A minibinder for the kinase domain of a tRNA modification protein

This site posed a problem of mixed chemistry. Its strands, loops and helices presented aromatic and aliphatic side chains among charged residues and exposed backbone. A binder had to cover the nonpolar surface while leaving the polar groups with either water or a new partner. The target was the protein kinase domain of the probable bifunctional tRNA threonylcarbamoyladenosine biosynthesis protein from Methanococcus maripaludis.

Target sequence: IIPEHLIGKGAEADISKGRYLEFESITKERVKKGYRTSELDELIRMRRTVKEARFLAAIKELGIYAPSIFDIDKENKKIAMSYIHGKIAKEKIEEGSIDFCEDLGKIIGKMHVGGIVHNDLTTSNFIVSDNTFVIDFGLGKYSDLVEDKAIDLIVLKKSIMSIHYDKFDRVWNKIVEGYKTYNLAESVLECMKEVEKRARYL

Starting minibinder, 67 residues: MKFVIDLNSPKNFKPSNLISFRFVPQPGEDPEDSLEFKFLKKLVEEFPDKKEEIYELATDVYPDIFD

The two are predicted to dock like this:
Amino acid sequence: IIPEHLIGKGAEADISKGRYLEFESITKERVKKGYRTSELDELIRMRRTVKEARFLAAIKELGIYAPSIFDIDKENKKIAMSYIHGKIAKEKIEEGSIDFCEDLGKIIGKMHVGGIVHNDLTTSNFIVSDNTFVIDFGLGKYSDLVEDKAIDLIVLKKSIMSIHYDKFDRVWNKIVEGYKTYNLAESVLECMKEVEKRARYL
Amino acid sequence: MKFVIDLNSPKNFKPSNLISFRFVPQPGEDPEDSLEFKFLKKLVEEFPDKKEEIYELATDVYPDIFD
């Protein structure tokens, strides 16, 4: 793993751009958290590192674009993956582009049909190029539960309300339009309303 | 933010990590034109003593790789 530059610091990981065997790469290193015991922290970081790599590979089998995995260093909690040339969806929305958000809905629906939930959806986790790539699967899981899929969409909805509040209706409506491509959409969207209703009474 | 500059190839490559990689190309892509295939070939060039082990793990995607 050959990180060239640290390009960001997330809540749980440092991200560096570099090269891996001559290929442009991103290295993601999960950082120690002081609020955890040392043993718990090591276990969590190792598990999330391995989980992210497995899900990035698994969604490609569902027909979704994702970074290529170059290496996993479990001991040092590092994952090396291909660098994706493109613009994150957050930036495209800030620039006024909205119609592409239908594709985000289609991608999420495809993932849910395949029984995968992301658990951390935000407009920063899509990289838009000729095709749209999904990233940041550290909290992903397999699930057949309609409620888990509804929560996945609620997380995204809340992120859009916070980050893109001036464009929320337009962005969210496009995402829902794309998600409705799939038969499961009616049950999942209905479940969203039920889950949101329960949250108001807590 | 910290800056880390390291231009070296991985020093302790372990073939057992390849199961997690899954040399699966992007959707609709010709497997032999894929970044994953190019990476696989480069990996074997860098670790020739592990060639057969690496190829064995890649047969799920490239069933004729030993041909």
């Amino acid at each position: 793993i050959i990180p060239e530059h640290l390009i960001g610091k997330g809540a749980e990981a440092d991200i560096s751009k570099g090269r891996y065997l001559e290929f442009e790469s991103i290295t993601k290193e999960r950082v120690k958290k002081g609020y955890r015991t040392s043993e718990l922290d090591e276990l969590i970081r190792m598990r999330r590192t391995v989980k992210e790599a497995r899900f990035l590979a698994a969604i490609k089998e569902l027909g979704i674009y994702a970074p290529s995995i170059f290496d996993i260093d479990k001991e040092n909690k590092k994952i090396a993956m291909s660098y994706i040339h493109g613009k994150i969806a957050k930036e495209k929305i800030e620039e006024g582009s909205i119609d592409f958000c239908e594709d985000l809905g289609k991608i999420i629906g495809k993932m849910h049909v395949g029984g995968i939930v992301h658990n951390d959806l935000t407009t920063s986790n899509f990289i838009v190029s000729d095709n749209t790539f999904v990233i940041d699967f550290g909290l992903g899981k397999y699930s057949d539960l309609v409620e888990d899929k509804a929560i996945d969409l609620i997380v995204l909805k809340k992120s859009i309300m916070s980050i893109h509040y001036d464009k929320f209706d337009r962005v969210w409506n496009k995402i829902v339009e794309g998600y409705k491509t799939y038969n499961l959409a009616e049950s999942v969207l209905e479940c969203m309303k039920e889950v949101e209703k329960r949250a108001r009474y807590l | 933010m910290k800056f880390v500059i390291d231009l070296n190839s991985p020093k302790n490559f372990k073939p057992s990590n390849l199961i997690s990689f899954r040399f699966v190309p992007q959707p609709g892509e010709d497997p032999e034109d894929s970044l994953e295939f190019k990476f696989l070939k480069k990996l074997v060039e860098e670790f020739p003593d592990k060639k057969e082990e690496i190829y064995e793990l890649a047969t799920d995607v490239y069933p004729d790789i030993f041909d």

Nothing here was measured in an experiment; both the structures and the effects on binding were predicted by computation. In each round, a script made swaps in the reference, meaning the best design so far. Every swap names a binder position.

Round 1. F21L and L35V trimmed two nonpolar side chains. In the binder's long loop, F21 had rested on target I69, D71 and I72, while L35, in its first helix, had met target F23 and F70. Predicted binding was about the same, and the starting design remained the reference. In a shifted pose, the new leucine reached target A53, R54, I69 and I72, and V35 still met both rings. Smaller nonpolar groups appeared tolerable, although new contacts near the binder's N terminus may have hidden a cost.

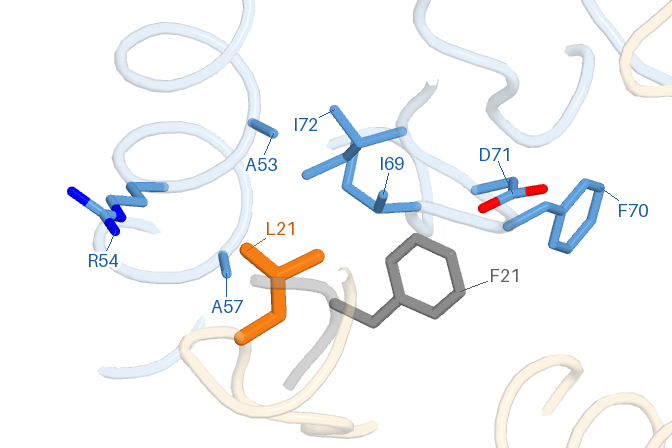
F21L is shown near target A53, R54, I69 and I72, with the old side chain in gray, the new one in orange and target residues in blue. In every panel, a dashed line is a polar contact in that particular model; the description keeps to bonds found in a majority of the models.

Round 2. I19E, F21V and Q26N were made together. I19 had lacked a steady partner, F21 had covered target I69, D71 and I72, and Q26 had lain against target Y65 while hydrogen bonding to the A66 backbone. The variant was predicted to bind more tightly and became the reference. E19 also lacked a steady partner, V21 touched target A53 and I69, and N26 kept the glutamine's contacts while adding target K60. The pose moved, bringing binder F13 and N17 to target D71 and binder L18 to target F70. This reseating may have supplied the gain, which could not be assigned to any one swap.

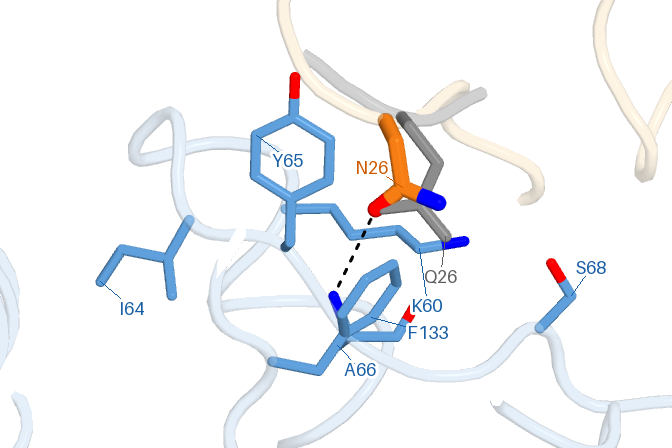
Q26N is shown with target K60, Y65 and A66.

Round 3. S20Y and V21F placed aromatic rings side by side. S20 had grazed target R54, and V21 had sat on target A53 and I69. The design scored level with the reference, and neither swap was kept. Y20 lay against target I72 and hydrogen bonded to K74, while F21 covered target I69 through I72. The pose shifted and binder L18 lost target F70 and D71, so the new contacts may simply have replaced old ones.

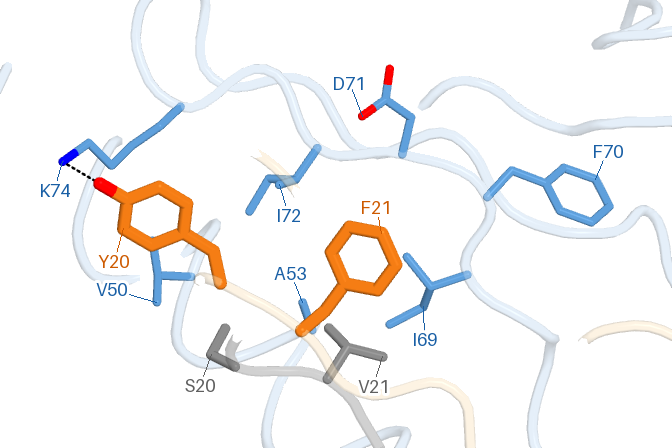
V21F and S20Y are shown with target I69, F70, D71, I72 and K74.

Round 4. The swaps were L7T and R22K. L7 had only brushed target R19, whereas R22 had leaned on target E61 and formed a salt bridge with it. Computed binding hardly moved, and the reference stood. T7 hydrogen bonded to the backbone of target I2, and K22 preserved the salt bridge, suggesting that either positive side chain could serve that pairing.

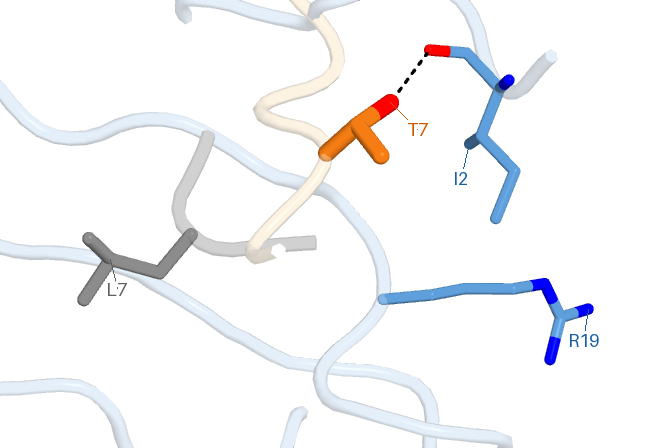
L7T is shown with target I2 and R19, the old binder overlaid on the new pose.

Round 5. S20G, F39A and I65P altered separate parts of the binder. S20 had been in marginal contact with target R54, the helix residue F39 had nestled among target Y20, F23 and F70, and I65 had made no lasting contact. Predicted binding was slightly stronger, and all three swaps entered the reference. A39 retained target F23 and F70 but lost Y20, while G20 and P65 gained no partners. The backbone of binder E19 now hydrogen bonded to target R54, perhaps helped by the flexibility of the adjacent glycine. A ring at position 39 seemed dispensable, though its removal was not shown to be the benefit.

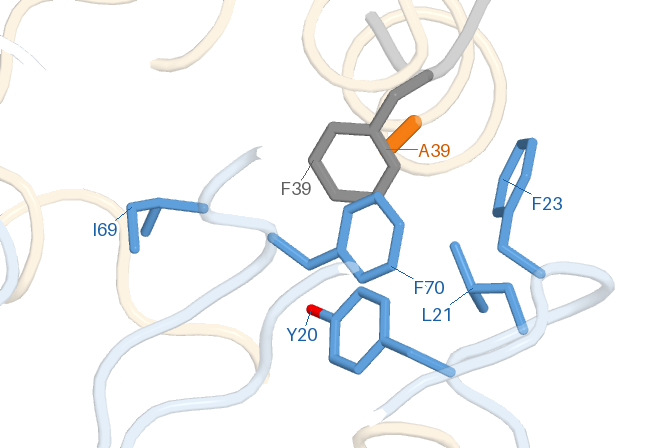
F39A is shown with target Y20, F23 and F70.

Round 6. N26Q and A39L lengthened two side chains. N26 had contacted target K60, Y65 and the A66 backbone, and A39 had touched target F23 and F70. The pair scored slightly above the reference and was carried forward. Q26 gave up K60 but held Y65 and the hydrogen bond to A66. L39 extended to target Y20, and elsewhere binder V21 reached target R54 and binder E46 reached target L21. Fuller coverage of the aromatic cluster was a plausible reason, although the two swaps were not separated.

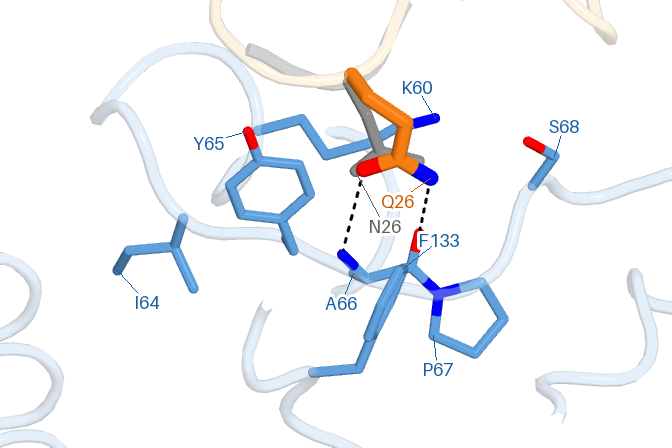
N26Q is shown with target K60, Y65, A66 and P67.

Round 7. V4I was paired with V21F. V4 had skimmed target G18 and R19, and V21 had rested on target A53, R54 and I69. The change was computed to be slightly favorable, and this design became the reference. I4 had no steady contact, but F21 kept the valine's partners and added target A57 and I72. Binder V24 also reached A57, while the E19 backbone bond to target R54 was lost. The ring probably helped by spanning the target's helix and the neighboring loop and strand. In round 3, beside Y20 and in a different pose, it had missed that helix.

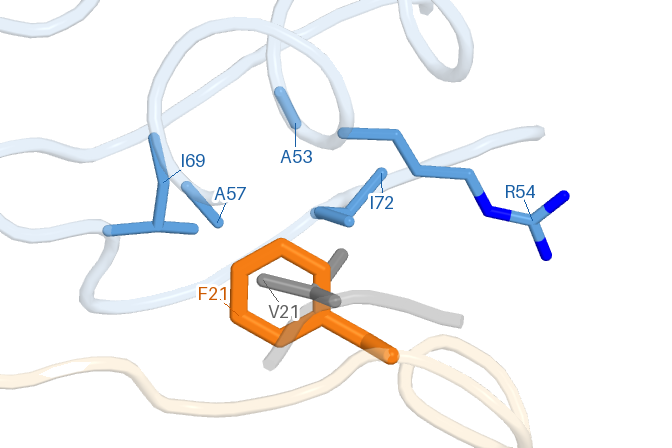
V21F is shown with target A53, R54, A57, I69 and I72.

Round 8. D6S, N17Y and R22F replaced three polar loop residues. D6 had lightly touched target R19, N17 had hydrogen bonded to the backbone of target I72, and R22 had paired with target E61. Predicted binding was essentially unchanged, so the swaps were set aside. S6 made a backbone hydrogen bond with target K17, and Y17 met target K74 and hydrogen bonded to E75. F22 settled on target A53, R54, I69 and I72, while binder F21 lost A53 and R54. The two rings apparently competed for one patch.

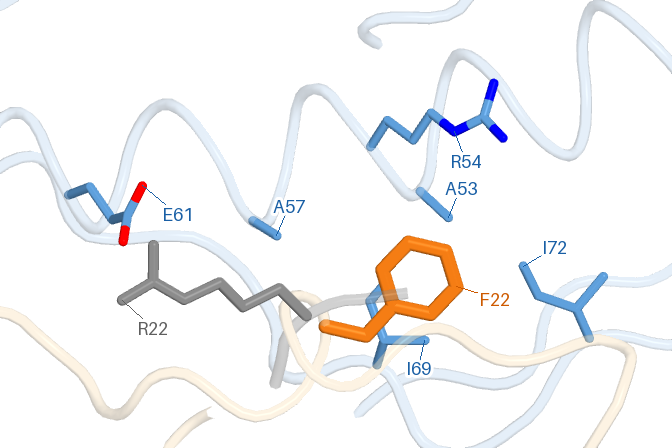
R22F is shown with target A53, R54, E61, I69 and I72.

Round 9. The swaps were F21V and Q26N. F21 had spanned target A53, R54, A57, I69 and I72, and Q26 had engaged target Y65 and the A66 backbone. This variant was predicted to bind more weakly and was dropped. N26 kept the glutamine's partners and added target K60, but V21 touched only I69, and binder V24 lost A57. Reduced nonpolar coverage was the likely cost. The same swaps had been part of a gain in round 2, with I19E and a shifted pose, so their effect seemed to depend on the surrounding loop.

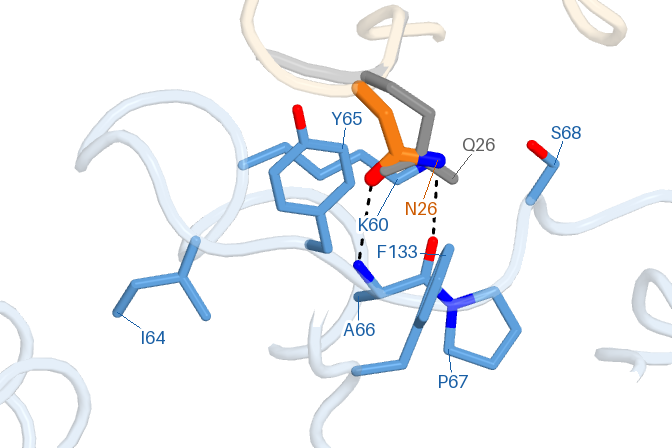
Q26N is shown beside target K60, I64, Y65 and A66.

Round 10. F13H, S16Q and Q26F were combined. F13 had lain on target D71, S16 had grazed target K74, and Q26 had met target Y65 and hydrogen bonded to A66. The design scored far below the reference, which was retained. The binder could not be placed reliably, so there were no new contacts to interpret. Phenylalanine cannot supply an amide's hydrogen bond, which offered one explanation, but the other two swaps could also have been responsible.

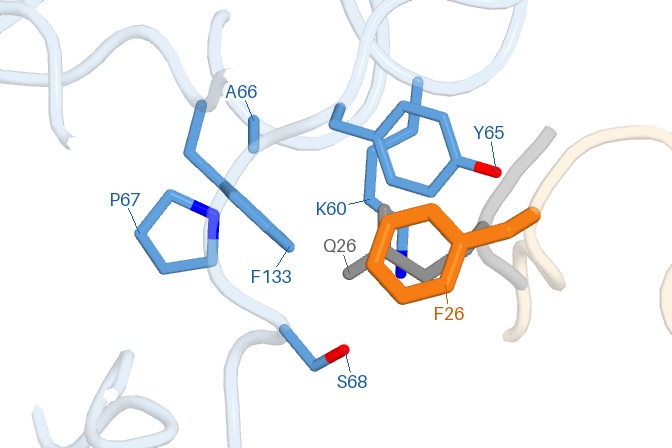
Q26F is shown with target K60, Y65, A66 and S68.

Round 11. I5L accompanied Q26N. I5 had no consistent partner, and Q26 had contacted target Y65 and the A66 backbone. The change was computed to be roughly neutral and was not adopted. L5 touched target R19, while N26 preserved the glutamine's contacts and reached target K60. With F21 present the shorter amide seemed adequate, pointing to F21V as the likelier liability in round 9.

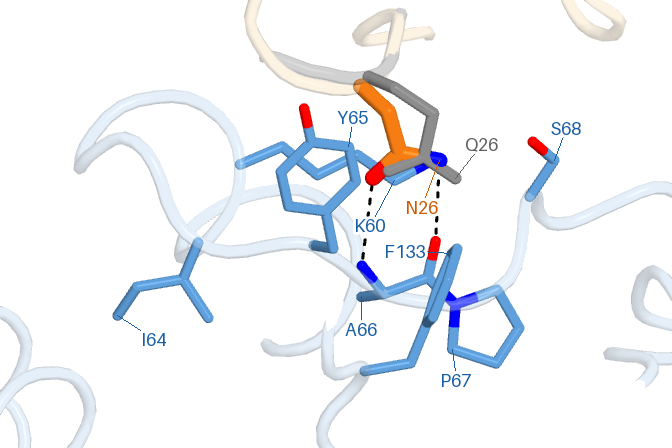
Q26N is shown among target K60, Y65, A66 and F133.

Round 12. L7T and Q26N replaced a leucine that had brushed target R19 and the glutamine at target Y65 and A66. Predicted binding stayed close to that of the reference, which remained in place. T7 made no steady contact, and N26 met target K60 and Y65 and hydrogen bonded to A66. The amide group appeared to matter more than the length of its side chain.

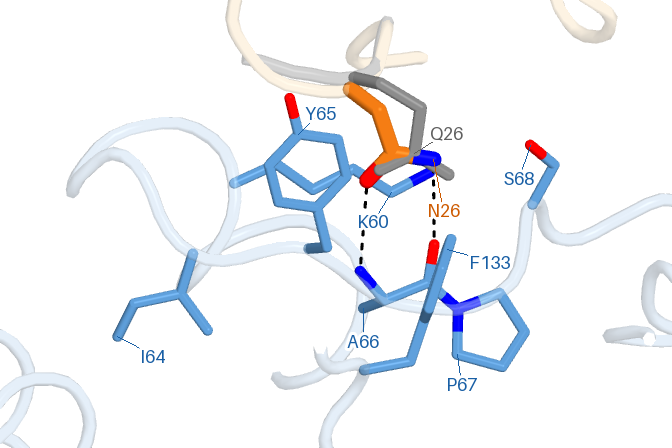
Q26N is shown near target K60, Y65, A66 and S68.

Round 13. N17D and L39F introduced a charge and a ring. N17 had bonded to the backbone of target I72, and L39 had covered target Y20, F23 and F70. The variant scored about even with the reference and was not kept. D17 hydrogen bonded to the backbone of target K74 but sat near the like charge of target D73. F39 added target L21, while binder R22 lost its salt bridge and binder P27 its backbone bond to target Y65. Gains and losses may have cancelled.

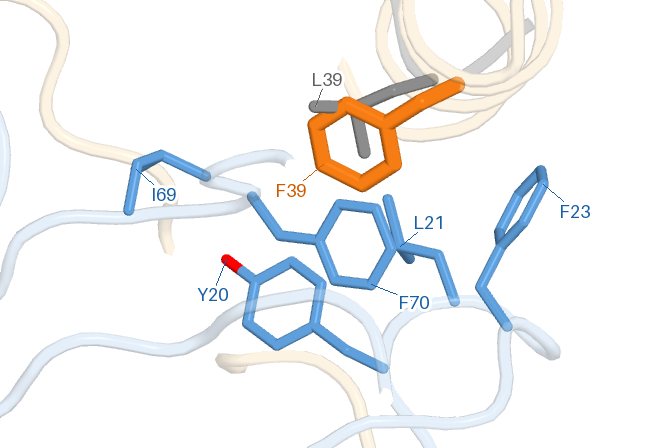
L39F is shown with target Y20, L21, F23 and F70.

Round 14. The swaps were F21W, V24E and E36Q. F21 had occupied the patch between target A53 and I72, and V24 had rested on target A57, K60 and E61, its backbone hydrogen bonded to K60. E36 had formed a salt bridge with target K60 and a hydrogen bond with S68. Predicted binding was far weaker, and the reference held. In a shifted pose, W21 left the target helix, E24 took over the K60 salt bridge, and all three new residues hydrogen bonded to the backbone of target I69. Binder F13, N17 and L18 lost contacts with target D71 and I72. Extra bulk and a relocated charge may have unseated the loop, but their shares could not be separated.

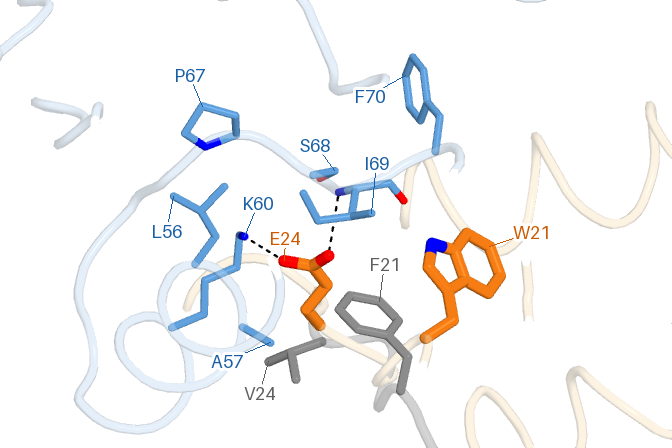
V24E and F21W are shown with target A57, K60, S68, I69 and F70.

The best design overall came from round 7. It differed from the start by V4I, I19E, S20G, F39L and I65P, with F21 and Q26 restored, and was predicted to bind far more tightly. Among the changed residues only L39 made steady target contacts, so direct contacts did not fully explain the gain.

Final sequence: MKFIIDLNSPKNFKPSNLEGFRFVPQPGEDPEDSLEFKLLKKLVEEFPDKKEEIYELATDVYPDPFD

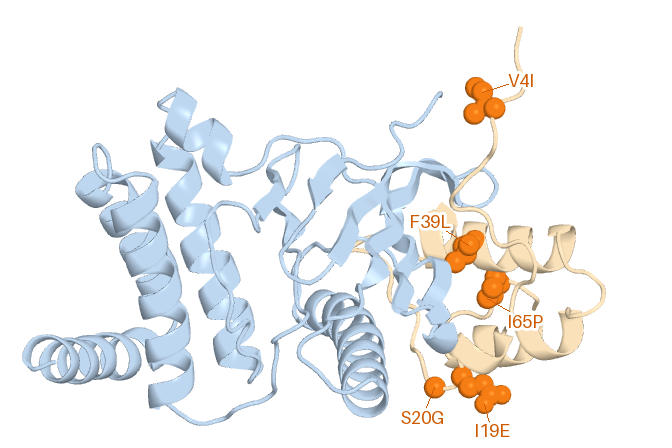
The whole final complex is shown with the target in pale blue, the binder in pale orange and side chains that differ from the start as orange spheres.

The predictions favored a binder that covered two nonpolar patches and satisfied the polar groups around them. At target A53, A57, I69 and I72, they preferred phenylalanine at binder position 21 in the final loop, although smaller residues had served in other poses. At the target's aromatic cluster of Y20, F23 and F70, they favored nonpolar helix residues at positions 35 and 39, where leucine sufficed. Position 26 was suited by either glutamine or asparagine, each offering an amide to the backbone of target A66.

Around these positions, the favored design kept binder V24 and E36 at target K60, binder P27 at target Y65, a positive residue at position 22 facing target E61, and binder F13, N17 and L18 along target D71 and I72. Variants with extra rings beside position 21 or new contacts at the very N terminus brought no clear predicted gain. The changes to avoid, each seen only in combination, were shrinking F21 in the final loop, replacing the amide at position 26 with a ring, and pairing tryptophan at 21 with a move of the negative charge from position 36 to 24.